Substitutions in a nanobody against a Bacillota dUTPase

The target, a dUTPase from Bacillota: MDKLEKIFYLQKKLDDKIIQQRNVEFDLEIWIEKEVLAIISELAELLNETNFKWWKNPKKIDNSAIKGEIIDVFHFVISICLKVGITPQELYDAYLDKNKENILRQEGLTEKKGYSLNE

The starting nanobody: EVQLLESGGGEVQPGGSLRLSCAASGFTISNYYLSWYRQAPGKQREWVSVILPSGATDYAESVKGRFTISRDNAKNTLYLQMSSLRAEDTAVYYCTSDKGYSYTPASDFEYWGQGTLVTVKP

A model of the two together, with the target as the first chain:
Amino acid sequence: MDKLEKIFYLQKKLDDKIIQQRNVEFDLEIWIEKEVLAIISELAELLNETNFKWWKNPKKIDNSAIKGEIIDVFHFVISICLKVGITPQELYDAYLDKNKENILRQEGLTEKKGYSLNE
Amino acid sequence: EVQLLESGGGEVQPGGSLRLSCAASGFTISNYYLSWYRQAPGKQREWVSVILPSGATDYAESVKGRFTISRDNAKNTLYLQMSSLRAEDTAVYYCTSDKGYSYTPASDFEYWGQGTLVTVKP
């Protein structure tokens, strides 16, 4: 089992446990909305670990807290992938395709867009 | 209609071997997380092993090197090869299926077999 496969498997087991324990049942659209709101909440917590509020006194930056918030966001991203049916292989392949496209855009090579394994 | 039917349990001496089978019907196992769990008398149900749609496997530490999970997609059957059996392996063994990569309601996506008893004599 590779690391990405294990992340998806463990996330699936966590999600299933929470759904069972909380006795929740939502349509897919509502699940996506709720998980996006959870990501927004975690991003707000990540921002609170910075000095982005120019009107307040700066504070000491806690890098461990920043890393923790990033991992929380990642959990929700993987959870959405599972709910919409993205597999570990599909995620990996889609990332590679978009990465190549983004590199080409930085180099000004836009004429080859649309040639993706995931189209 | 989804069904999981375990077989192959029985009595065995310490150090012996057994092969459990789990025949699935009503769905194709190739796209499912397939797992074995066990429950000893008076104990909580514990996870034993999983096989992913990719064919990747994982094991509980207590059974690593002694148990091997496998599947035969053509026969729609999950297996657990158990060797070097110990008294603490005595339990009812359950196979489970979970539709891994597509949305399902929580109440409908995990199926359990009725279990098969494995007894390792003291």

The site was mostly helical. On the target, Glu5, Tyr9, Lys12, Lys13 and Asp16 formed a largely charged stretch near Met1. Nearby lay the hydrophobic Leu28 and Trp31, and a segment from Leu82 to Pro88 that included a short loop. The nanobody approached with all three complementarity-determining regions (CDRs). Residues are numbered sequentially along each chain, without an antibody numbering scheme.

All structures and binding outcomes here were predicted by computer, and none was measured. Each mutant was made from, and compared with, the best design so far, called the working design.

Phe109Asp, in CDR3, was predicted to weaken binding. The phenylalanine had rested against target Asp16, and the mutant could not be placed reliably on the target. Losing the ring and bringing one carboxylate near another were both plausible costs.

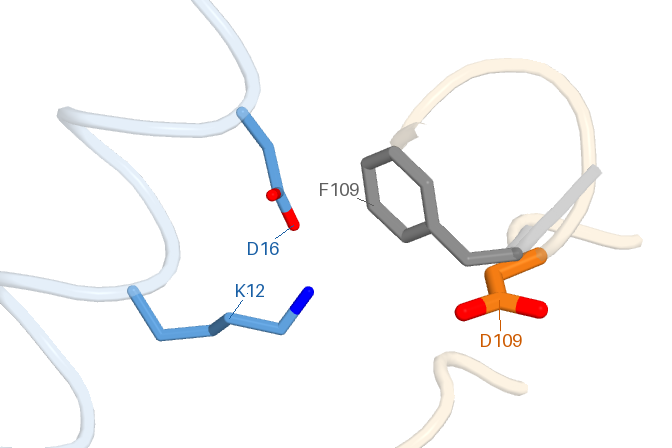
Phe109Asp beside target Lys12 and Asp16, with the old side chain in gray, the new one in orange and target residues in blue. The close-ups each come from a single predicted structure, whose polar contacts are dashed; the text counts only contacts that most of the models share.

Val50Trp, in CDR2, underperformed in silico. The compact valine had sat against target Tyr9, whereas the tryptophan mutant had no dependable binding orientation. An indole was probably too bulky for that space.

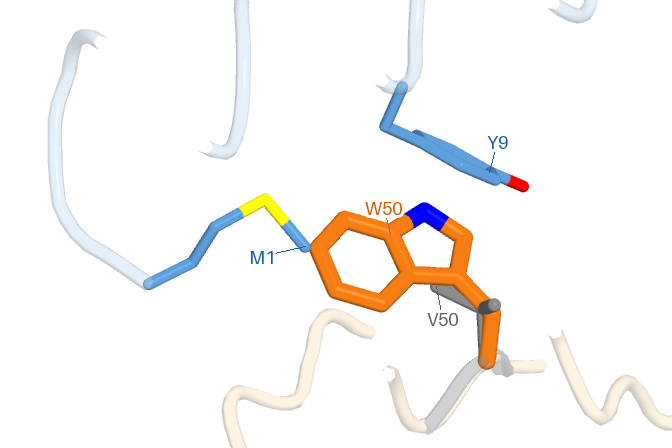
Val50Trp laid onto the earlier design's pose, with target Met1 and Tyr9.

The CDR3 double mutant Gly100Phe and Tyr103Asn was predicted to bind worse. Binder Gly100 had only grazed target Lys12 and Leu82, while Tyr103 had hydrogen-bonded to the backbone of target Phe26 and packed against Leu28 and Trp31. The mutant's placement was uncertain, and either added bulk or the lost ring could have been responsible.

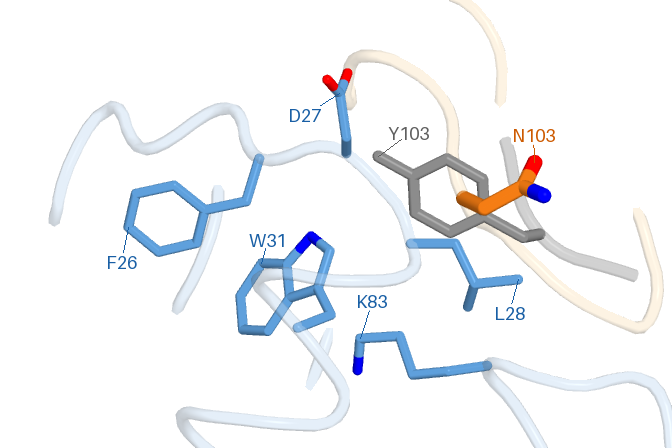
Tyr103Asn with target Phe26, Leu28, Trp31 and Lys83.

Ser102Gly, in CDR3, was predicted to bind far more tightly and became the working design. The serine had made only glancing contact with target Leu82 and Gly85, but the glycine formed a backbone-to-backbone hydrogen bond with Leu82. Glycine has no side chain and permits unusual backbone angles, which probably let the loop settle close enough to make this bond.

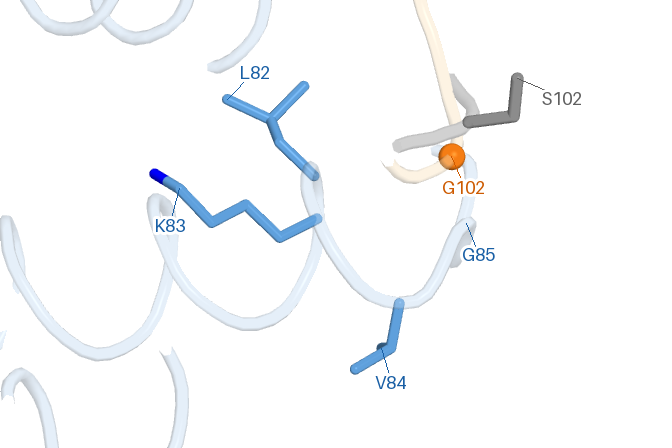
Ser102Gly with target Leu82, Lys83, Val84 and Gly85.

Gly100Ser left predicted binding about the same and was not kept. Like the glycine, the serine only brushed target Lys12 and Leu82, so a small side chain appeared to be tolerated without adding anything.

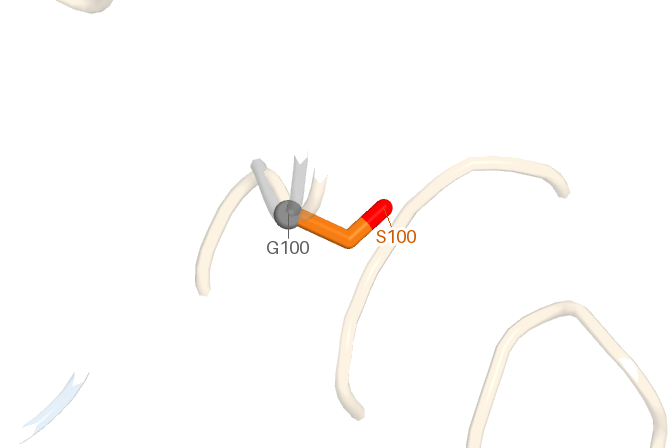
Gly100Ser, with no target residue near enough to be drawn.

Ser35Tyr in CDR1, together with Gly100Asp, was predicted to destabilize the complex greatly. Binder Ser35 had lightly touched target Tyr9, and Gly100 had skimmed target Lys12 and Leu82. No trustworthy arrangement emerged for the mutant. The tyrosine may have crowded the interface, or the aspartate may have been repelled by target Asp16, but the two effects could not be separated.

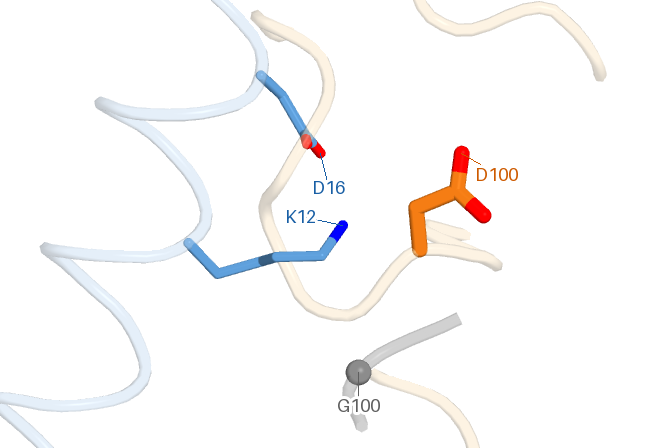
Gly100Asp laid onto the earlier design's pose, with target Lys12 and Asp16.

Ser107Asn, in CDR3, made no appreciable difference in silico. Neither residue held a lasting contact with the target. The neighboring binder Ala106 gained packing against target Glu25, but without evident benefit, and the working design kept its serine.

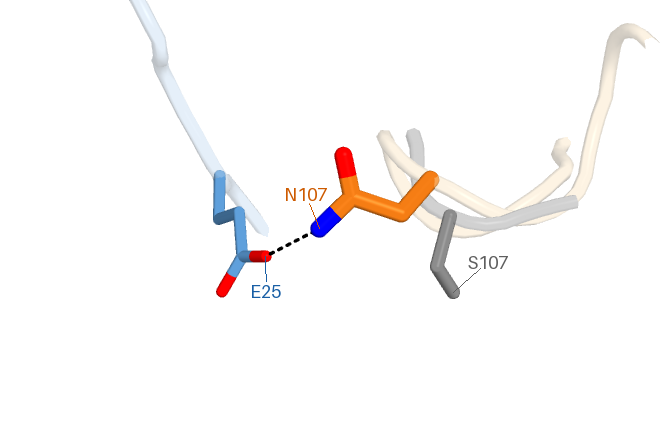
Ser107Asn with target Glu25.

Gly102Tyr was predicted to bind far more weakly. The glycine had supplied the backbone hydrogen bond to target Leu82, and with tyrosine the complex was poorly defined. Since serine had also done much worse than glycine, this position seemed to have little tolerance for a side chain.

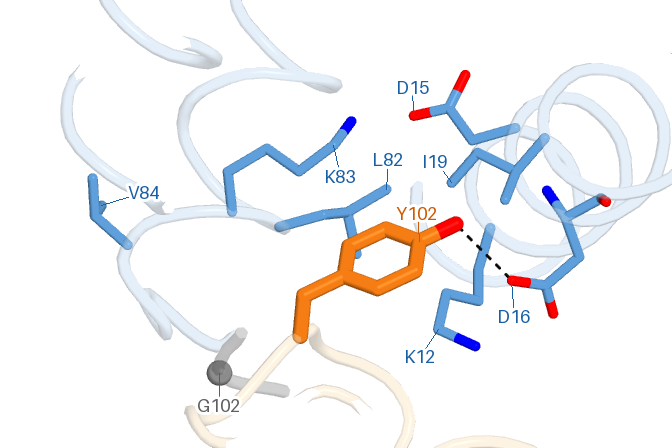
Gly102Tyr with target residues including Lys12, Asp16, Ile19 and Leu82.

Combining Asp98Ser and Gly102Ser in CDR3 was predicted to weaken binding sharply. Binder Asp98 had formed a salt bridge with target Lys12, despite lying near the like-charged Asp16, and Gly102 had bonded to target Leu82. The mutant gave no reliable contacts to inspect. Restoring Ser102 undid a large gain and might alone have explained the drop, leaving the value of the salt bridge unresolved.

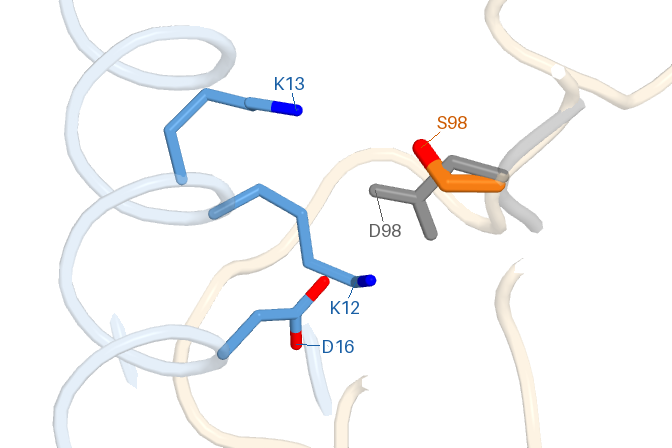
Asp98Ser laid onto the earlier design's pose, with target Lys12, Lys13 and Asp16.

The mutant carrying Tyr103Lys and Phe109Tyr underperformed the working design in silico. Binder Lys103 retained a backbone hydrogen bond with target Lys83 and packing against Leu28, but lost the contacts with Trp31 and the Phe26 backbone. Binder Phe109 had lain against target Asp16, Ile19 and Gln20, whereas Tyr109 scarcely reached target Lys12. Both positions lost contacts, so neither could be blamed alone.

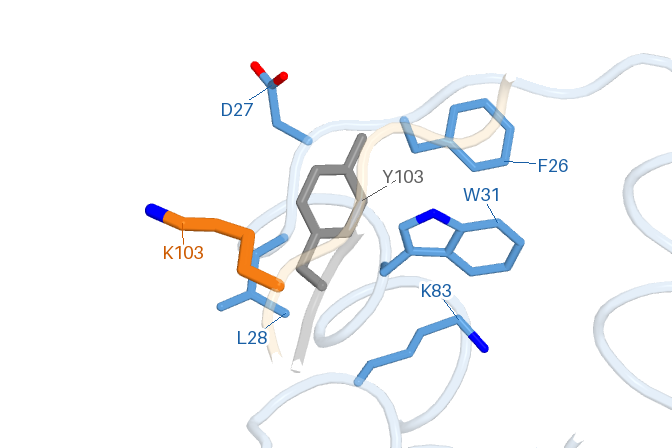
Tyr103Lys with target Phe26, Leu28, Trp31 and Lys83.

Asp98Arg with Phe109Trp was predicted to bind much worse. The pair replaced the salt-bridge partner of target Lys12 and enlarged the ring that had met target Asp16, Ile19 and Gln20. No convincing complex resulted. Repulsion between the arginine and target Lys12 and Lys13 was a reasonable explanation, although the tryptophan could also have fitted poorly.

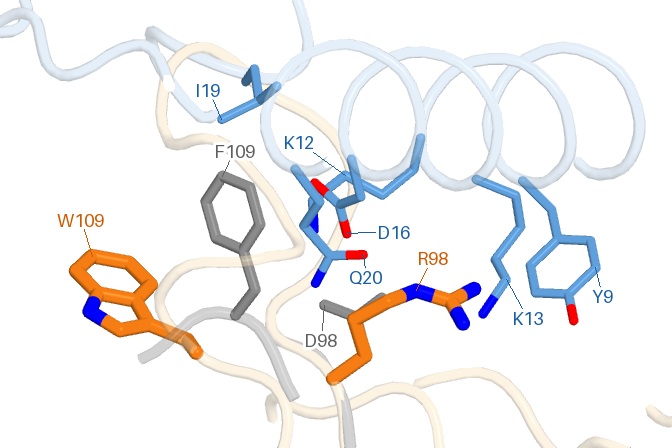
Asp98Arg and Phe109Trp laid onto the earlier design's pose, with target residues including Lys12, Lys13, Asp16, Ile19 and Gln20.

Tyr101Arg, in CDR3, was predicted to destabilize the complex severely. The tyrosine had stretched across target Leu82, Gly85, Thr87 and Pro88, and the arginine mutant found no well-defined position. A flat aromatic ring probably suited this uncharged patch better than a flexible, charged chain.

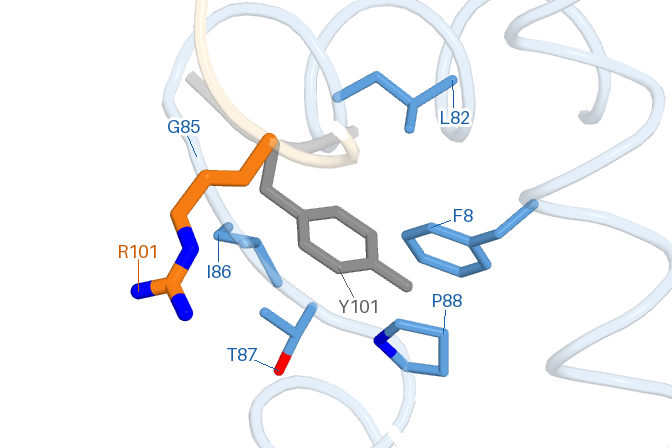
Tyr101Arg with target residues including Leu82, Gly85, Thr87 and Pro88.

Ala56Ser in CDR2, paired with Gly100Ala, was predicted to strengthen binding, and both substitutions entered the working design. Binder Ser56 preserved the packing against target Met1 and added a hydrogen bond to Glu5, whose carboxylate is a good acceptor for a hydroxyl. Binder Ala100 remained at the edge of contact with target Lys12 and Leu82. The new bond offered a possible explanation, but neither substitution was tested alone.

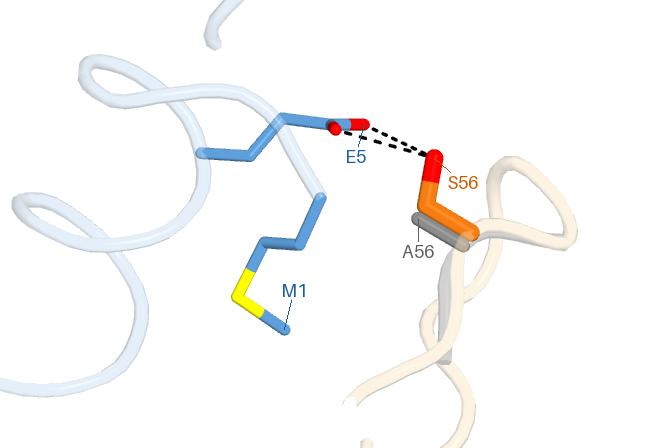
Ala56Ser with target Met1 and Glu5.

Ala106Gly, in CDR3, outperformed the working design in silico and was carried forward. The alanine had grazed target Ile19, Val24 and Glu25, and the glycine grazed only Glu25. The larger changes were nearby. Binder Tyr103 gained a hydrogen bond to target Trp31 and traded packing against Asp27 for Lys83. Binder Pro105 came to rest on target Glu25, while Phe109 lost contact with target Gln20. Added flexibility may have allowed the loop to reseat itself.

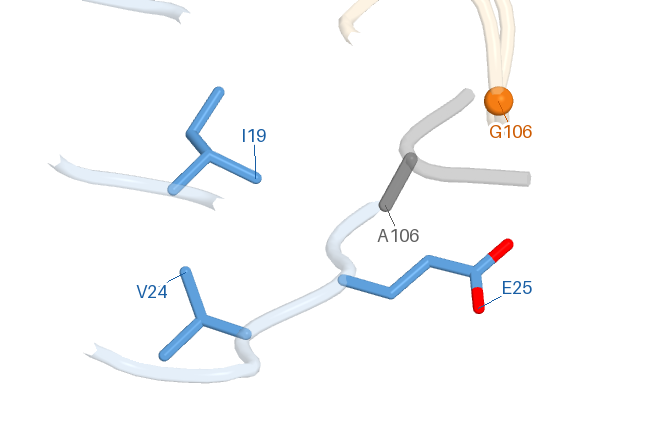
Ala106Gly with target Ile19, Val24 and Glu25.

Tyr103Val was predicted to bind more weakly. Valine still packed against target Leu28, Trp31 and Lys83, but the hydrogen bonds to Phe26, Trp31 and Lys83 disappeared. Binder Tyr101, Pro105 and Ser107 also lost their respective contacts with target Gly85, Glu25 and Lys12, although Phe109 gained packing against target Asp16. Hydrophobic contact alone apparently could not replace the reach and hydrogen bonding of tyrosine.

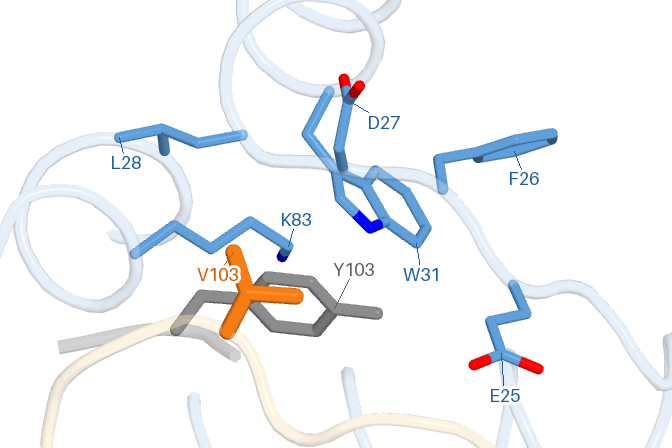
Tyr103Val with target residues including Phe26, Leu28, Trp31 and Lys83.

The best design of the series carried Ala56Ser, Gly100Ala, Ser102Gly and Ala106Gly. It was predicted to bind far better than the starting nanobody, and its interface was modelled with confidence.

Its sequence: EVQLLESGGGEVQPGGSLRLSCAASGFTISNYYLSWYRQAPGKQREWVSVILPSGSTDYAESVKGRFTISRDNAKNTLYLQMSSLRAEDTAVYYCTSDKAYGYTPGSDFEYWGQGTLVTVKP

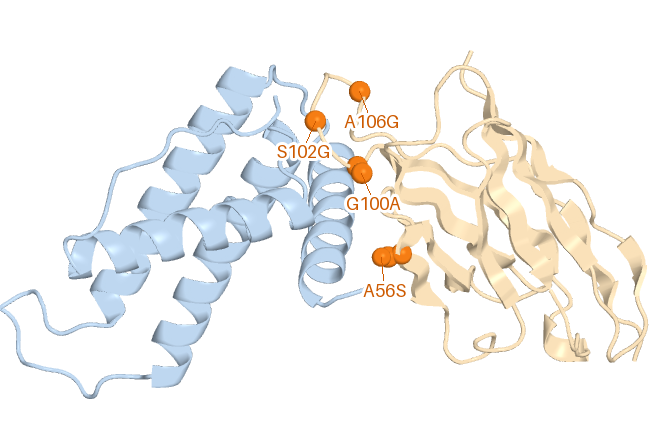
The whole final complex, with the target in pale blue, the binder in pale orange and side chains that differ from the start as orange spheres.

Against this target, the predictions favored a CDR3 with two tyrosines flanking a glycine. Binder Tyr101 covered the target patch from Leu82 to Pro88, Gly102 bonded to the backbone of target Leu82, and Tyr103 combined packing with hydrogen bonds around target Phe26, Leu28, Trp31 and Lys83. Small residues suited the nearby binder positions, with glycine, serine or alanine tolerated at 100 and glycine preferred to alanine at 106.

Along the charged helix, the favored design paired binder Asp98 and Glu110 with target Lys12 and Lys13, and offered the hydroxyls of Ser54 and Ser56 to target Glu5. Binder Tyr33 and the compact Val50 packed against target Tyr9. Single substitutions argued against tryptophan at binder position 50, arginine at 101, serine or tyrosine at 102, valine at 103 and aspartate at 109. The predictions also disfavored bulky or acidic residues at 100 and replacement of Asp98, though that evidence came only from double mutants.